# Nanobody design against ribosomal protein S30

The target is 30S ribosomal protein S30 from Cytophagales.

Target sequence, possibly a single domain: MKKTERFQNIKLDIQTEDFDPTSDIMSTIRAELKKLMRIYGNIVGADVYLKESNRSEPDNKMARIRVGVPGQSLFAEASSTTWIQALSDVSGNLKSQILSRH

Starting nanobody, numbered sequentially along the chain: QVQLVESVGGLVQPGDSLRLSCAASGPFVDDYNMAWFRQVPGKEREFVSHITSKGSTYYADSVEGRFTISRDSAKRTVYLQMNTLAPEDTAAYYCAASFGFPDDYEDLRYYPSWGQGTLVTVSS

A model of the two together, with the target as the first chain:
């Protein structure tokens, strides 16, 4: 599934492989992005990638987020047993990158 | 996150073949989309080839028909077979990895993970 929406005046692109994200996953994406925007007001867009491995590993929920800031992109990725935790871990990593730049 | 290590490149003559490999480590390596880019000194990195986690392959026009990308999931390795090499193929070759998309597979901004690069020189 591929989806583009405007969220709080920035472009949010969401891509998933072989599934449709639930409303809880979508709400988490928006909540985590909003938290990052409060920390750094110059985020100009975000791409969210969600992929579930068909391997039998316990941490099979994979998330990657790119945030656009003026002049560059910041990336983080994580895997977990749940989408919510994977997204939270990615967001925390992006927060650390943002804070370390300023 | 994902660690990528390219094989040692080399110096070859025009018309020769060379195979590069890229060893990947980390969780879910089989689920990554993988790519090769190359860079001539003084120029931006340019797309060479892409292989999705499901095995679909894509090539830059300049290498299509001469280069073949493949992957071996058991060895967690992606290969670039380069045939009929010419001096214009001289560059540093970089392995890259990403989740998601293939629509933007030529755009280096969508690859957060990169190898160190390996030099391939084709003598003139």
């Amino acid at each position: 599934m591929k989806k583009t929406e405007r969220f709080q005046n920035i472009k949010l692109d969401i891509q998933t492989e072989d599934f449709d994200p639930t409303s809880d996953i979508m709400s988490t994406i928006r909540a985590e992005l909003k938290k990052l925007m409060r920390i750094y007001g110059n985020i100009v867009g975000a791409d969210v990638y969600l992929k579930e491995s068909n391997r039998s590993e316990p941490d099979n929920k994979m998330a990657r987020i790119r945030v656009g800031v003026p002049g560059q992109s910041l990336f983080a990725e994580a895997s977990s047993t749940t989408w919510i935790q994977a997204l939270s871990d990615v967001s925390g990593n992006l927060k650390s990158q943002i804070l370390s730049r300023h | 996150q994902v660690q990528l290590v390219e094989s040692v490149g080399g110096l070859v003559q025009p018309g020769d073949s060379l195979r590069l490999s890229c060893a990947a480590s980390g969780p879910f390596v089989d689920d990554y989309n993988m790519a090769w880019f190359r860079q001539v000194p003084g120029k931006e990195r340019e797309f060479v080839s892409h292989i999705t986690s499901k095995g679909s392959t894509y090539y830059a026009d300049s290498v299509e028909g001469r280069f073949t990308i493949s992957r071996d999931s058991a060895k967690r390795t992606v290969y670039l077979q380069m045939n009929t090499l010419a001096p214009e193929d001289t560059a540093a070759y970089y392995c890259a990895a990403s989740f998601g998309f293939p629509d933007d597979y030529e755009d280096l901004r969508y690859y957060p993970s990169w190898g160190q690069g390996t030099l391939v020189t084709v003598s003139s």

All structures here are computed rather than measured, so every effect on binding is a prediction.

## CDR1 and the far end of CDR3

Round 1 makes Y32F+Y110F in the nanobody, and the calculation disfavors it. In the starting design, Y32 grazes target E77, while Y110 rests against target R66 and has a backbone hydrogen bond to target R64. Each replacement removes only a hydroxyl, but the variant has no reliable pose to show which loss matters.

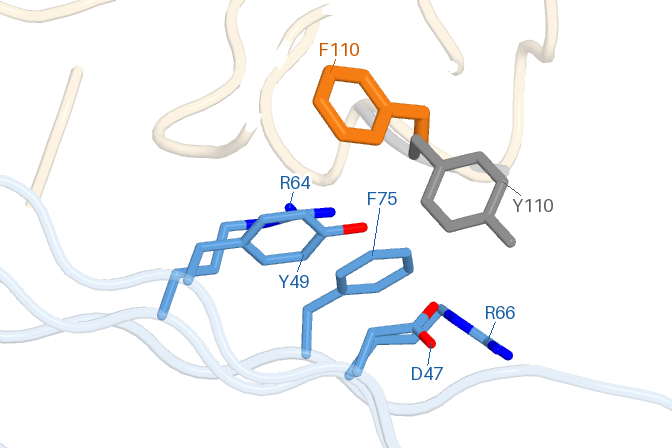
Y110F overlaid on the earlier pose near target D47, Y49, R64, R66 and F75, with the old side chain gray, the new one orange and target residues blue. Each close-up shows one of several predicted models, with close polar atoms joined by dashes; the text follows the consensus of the predictions, so the two can differ.

Round 2, P102S+R109W, is also disfavored against the start. Binder P102 only brushes target Q15, as R109 does target R66 and F75. Such light contacts do not explain the result, and the variant's placement is uncertain.

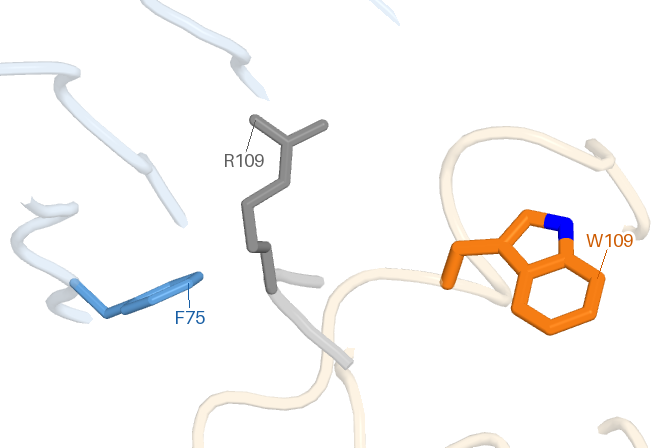
R109W overlaid on the earlier pose beside target F75.

Round 3 tries F28L+R109G, which the calculation favors, making it the current lead. F28 lay against target M62 and S79; L28 keeps M62 and reaches target E57 through packing and a backbone hydrogen bond. G109 gains a backbone hydrogen bond to target R64. Removing a positive charge near the target's arginines may help, though neither replacement is tested alone.

The pose also shifts. Binder D30 now touches target R55, D31 forms a salt bridge with it, and S98 hydrogen-bonds to target E77. In exchange, D31 leaves target K51, F99 leaves target R64, and D103 loses its salt bridge to target K2.

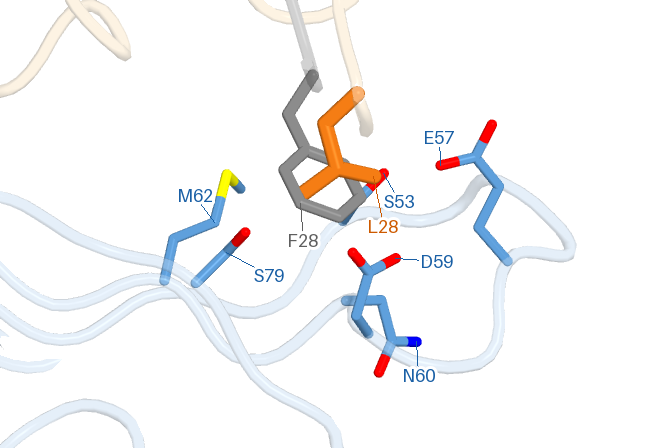
F28L among target E57, N60, M62 and S79.

## CDR3 on the target's strands, CDR1 at its loop

In round 4, F99Y+P102L is strongly disfavored. The current lead's F99 nestles against target M62, E77, A78 and S79, with backbone hydrogen bonds to K51 and E77, while P102 leans on target Y49. No dependable pose emerges. The added hydroxyl may fit poorly, or losing proline may loosen the loop.

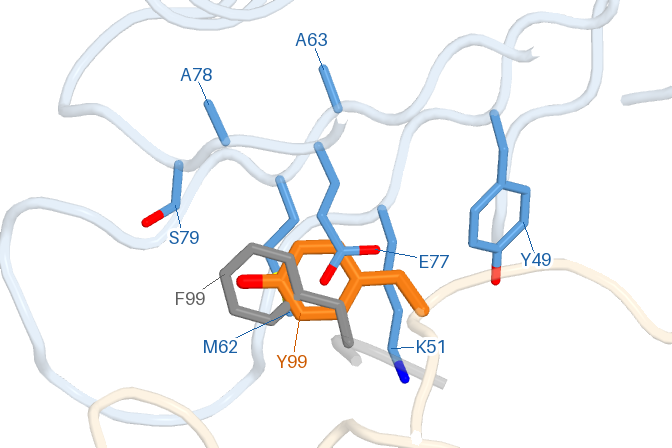
F99Y with target K51, M62, E77, A78 and S79.

Round 5 introduces D103E+G109D, and the calculation disfavors the pair. Both original residues engage target R64, D103 by a salt bridge and G109 through the backbone. The variant cannot be placed with confidence, but the result suggests that extra negative charge is not enough here, and that reach or backbone freedom also matters.

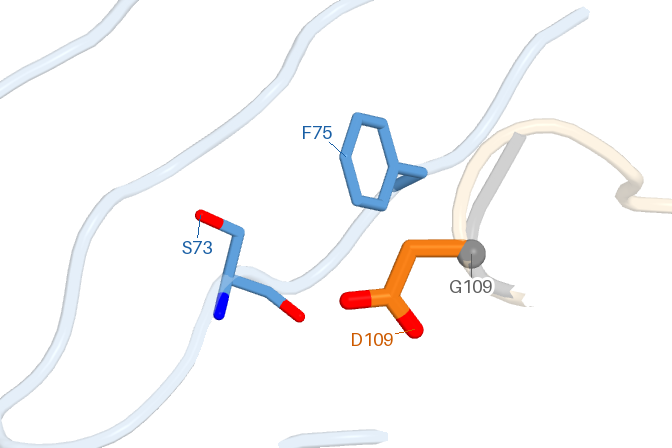
G109D overlaid on the earlier pose near target S73 and F75.

L28R+F101E, in round 6, is heavily disfavored. L28 sits against target E57 and M62, and F101 spreads across target Y49, L50, K51, M62, A63 and R64. Putting charges in place of both hydrophobic side chains plausibly spoils this packing, although the new contacts are unresolved.

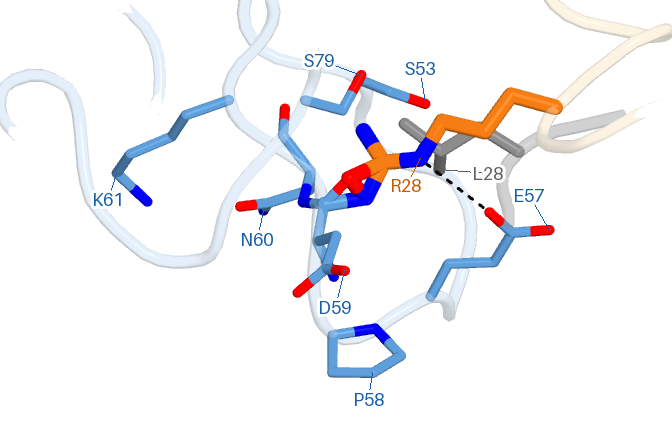
L28R near target S53, E57, D59, N60 and S79.

Round 7 brings D30Q+F101M, to which the calculation is essentially indifferent, so the current lead stays. Q30 still touches and hydrogen-bonds to target R55, as D30 did, while M101 settles on a smaller patch at target Q15 and Y49. In this pairing, a flexible hydrophobic side chain seems an adequate substitute for the ring.

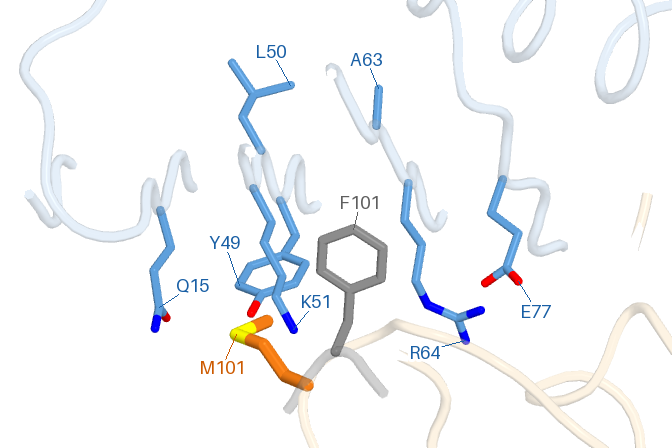
F101M with target Q15, Y49, K51 and R64.

With Y32P+F101Y, round 8 is strongly disfavored. Y32 has only a glancing contact with target E77, but proline could distort CDR1, and tyrosine adds a polar group to F101's broad contact around target Y49. The variant lacks a trustworthy pose, and either replacement could be responsible.

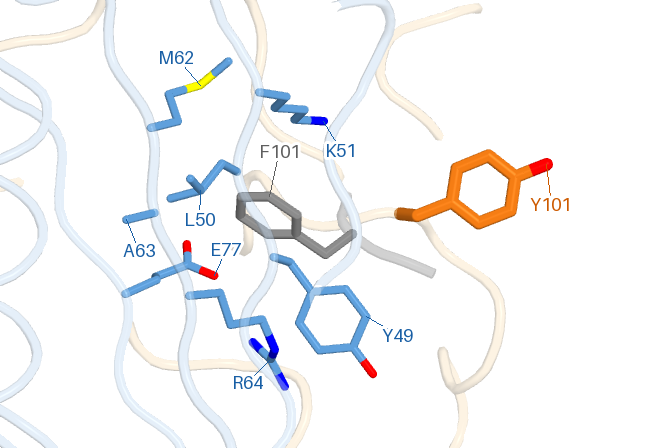
F101Y overlaid on the earlier pose among target Y49, K51, M62 and R64.

Round 9 tests F101E+P102Y, which the calculation disfavors by a wide margin. Both original residues rest on target Y49, and no clear arrangement is found for their successors. As in round 6, glutamate looks ill-suited to position 101, though it is never tested alone.

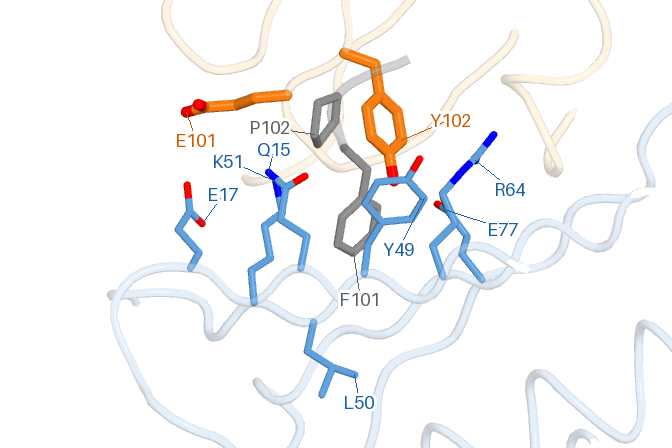
F101E+P102Y overlaid on the earlier pose near target Q15, E17, Y49, K51 and R64.

## The middle of CDR3 and its CDR1 neighbors

Round 10, N33D+D103G, is favored and becomes the current lead. Binder position 33 has no persistent target contact before or after. G103 gives up the salt bridge to target R64, and binder D31 loses its own to target R55. The contacts do not explain this gain.

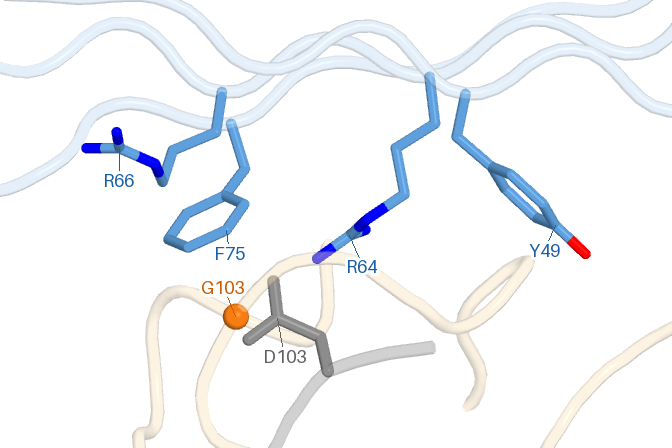
D103G near target Y49, R64, R66 and F75.

Round 11 makes G100R+F101Y, and the calculation disfavors it. In the current lead, G100 skims target Y49 and R64, and F101 rests only on Y49. R100 adds a backbone hydrogen bond to target K51, Y101 keeps Y49 while touching and hydrogen-bonding to target R64, and L28 reaches target R55. These additions may be outweighed by the cost of placing arginine near the positive K51 and R64.

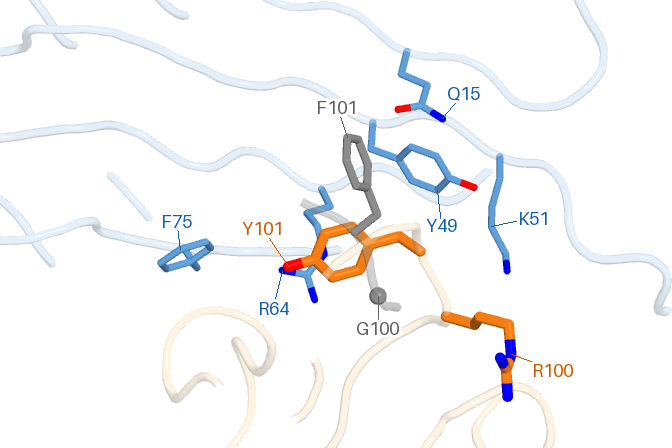
G100R+F101Y with target Q15, Y49, K51 and R64.

In round 12, F99L+G103R is sharply disfavored. F99 lies against target M62, A63, E77 and A78, whereas G103 has no lasting partner. Leucine may fill the ring's space poorly, and arginine may be repelled by the target's arginines, but there is no reliable pose to check either idea.

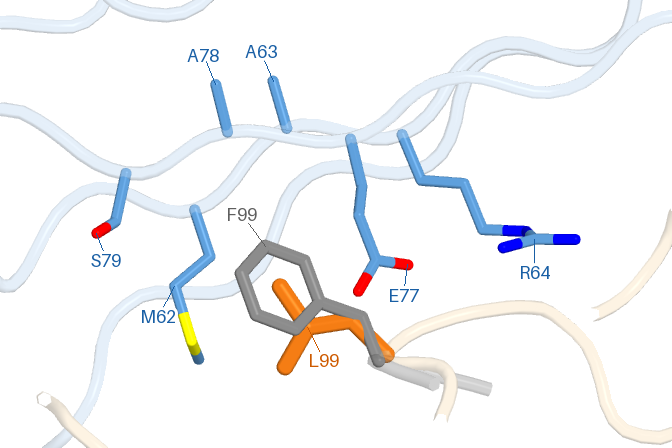
F99L among target M62, A63, R64, E77 and A78.

L28M+G100F follows in round 13 and is strongly disfavored. L28 fits against target E57, N60 and M62, while G100 barely meets target Y49 and R64. The variant's position is unresolved. A bulky ring in place of glycine could crowd the loop, though methionine may also contribute.

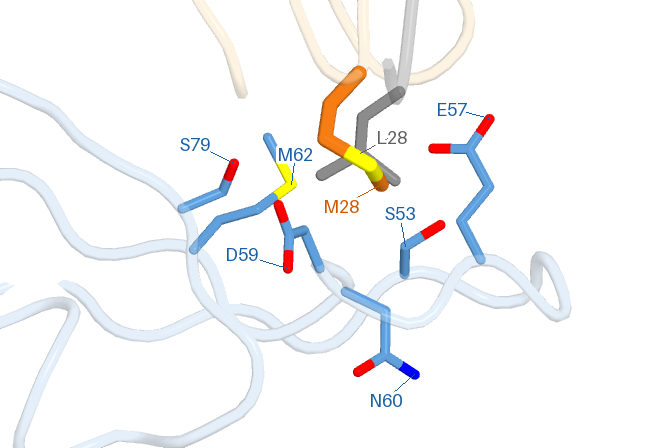
L28M with target E57, N60, M62 and S79.

## CDR3 around target R64, R66 and F75

Round 14 introduces P102F+G103D, which the calculation strongly favors, and it becomes the current lead. Where P102 only grazed target Y49, F102 lies against target D47, R64, R66 and F75. The restored D103 forms a salt bridge, this time with target R66. Binder D104 also pairs with R66, and both D104 and Y110 gain contact with target F75.

An aromatic ring suits the flat faces of arginine and phenylalanine, while nearby carboxylates balance arginine's charge. That combination probably explains the gain, but the credit belongs to the pair.

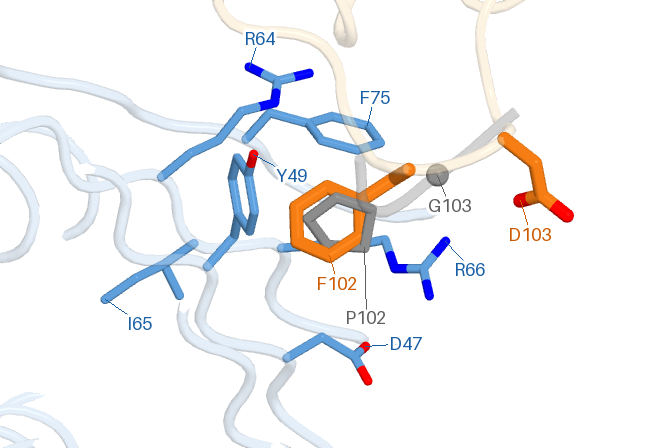
P102F+G103D with target D47, Y49, R64, R66 and F75.

Round 15, F99Y+G100L, is heavily disfavored. F99 contacts target M62, R64, E77 and A78, and G100 now has a backbone hydrogen bond to target R64. No convincing pose is found, perhaps because this closely fitted stretch has little room for larger side chains.

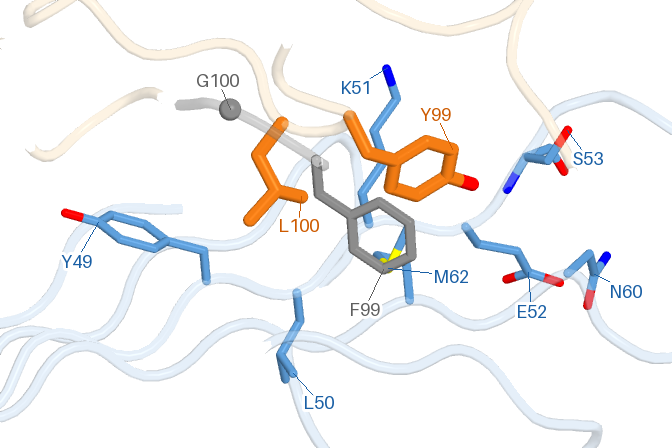
F99Y+G100L near target Y49, K51, S53, N60 and M62.

Round 16 tries P27S+D104A, and the calculation disfavors it. S27, like P27, only brushes target E57, and it also skims target D59. A104 keeps contact with target F75 but cannot form the salt bridge to R66, and binder D103 loses its bridge too. Although L28 regains a backbone hydrogen bond to target E57, the lost charge pairing probably matters more.

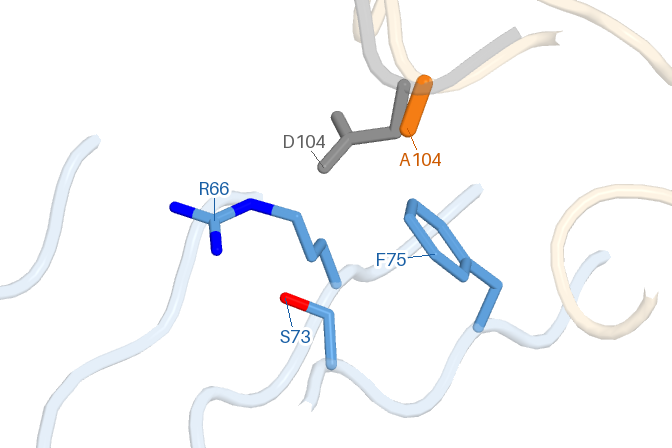
D104A beside target R66, S73 and F75.

## The whole interface

The best design is the round 14 lead, which carries F28L+N33D+P102F+R109G, with position 103 back at its original aspartate. The calculation strongly favors it over the start, and its interface is predicted with confidence.

Final sequence: QVQLVESVGGLVQPGDSLRLSCAASGPLVDDYDMAWFRQVPGKEREFVSHITSKGSTYYADSVEGRFTISRDSAKRTVYLQMNTLAPEDTAAYYCAASFGFFDDYEDLGYYPSWGQGTLVTVSS

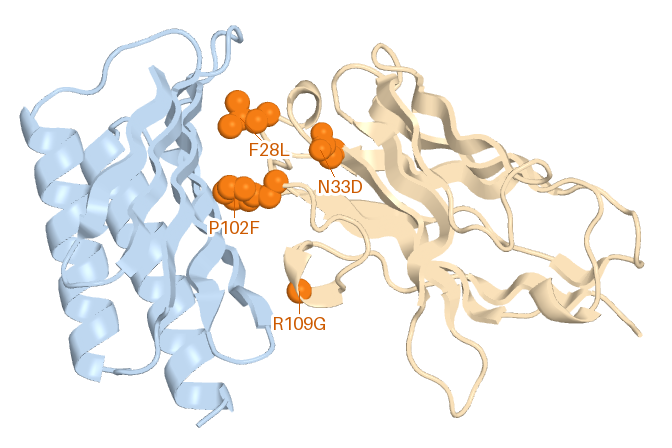
The final complex, with the target pale blue, the binder pale orange and side chains that differ from the start as orange spheres.

The predictions favor a CDR3 that lays aromatic rings across the target's strands: F99 on target M62, R64, E77 and A78, F101 on Q15 and Y49, F102 on D47, R64, R66 and F75, and Y110 on R64 and F75. Methionine appears tolerable at binder position 101. The preferred loop also has aspartates at 103 and 104 to pair with target R66, and glycines at 100 and 109. In CDR1, the predictions favor leucine at 28 against target E57, N60 and M62, with the acidic D30 and D31 meeting target R55 and K51, respectively.

Because every replacement comes in a pair, the cautions are tentative. The predictions argue against tyrosine or leucine at binder position 99, bulk at 100, glutamate or tyrosine at 101, arginine at 28 or 103, proline at 32, and removing the charge at 104.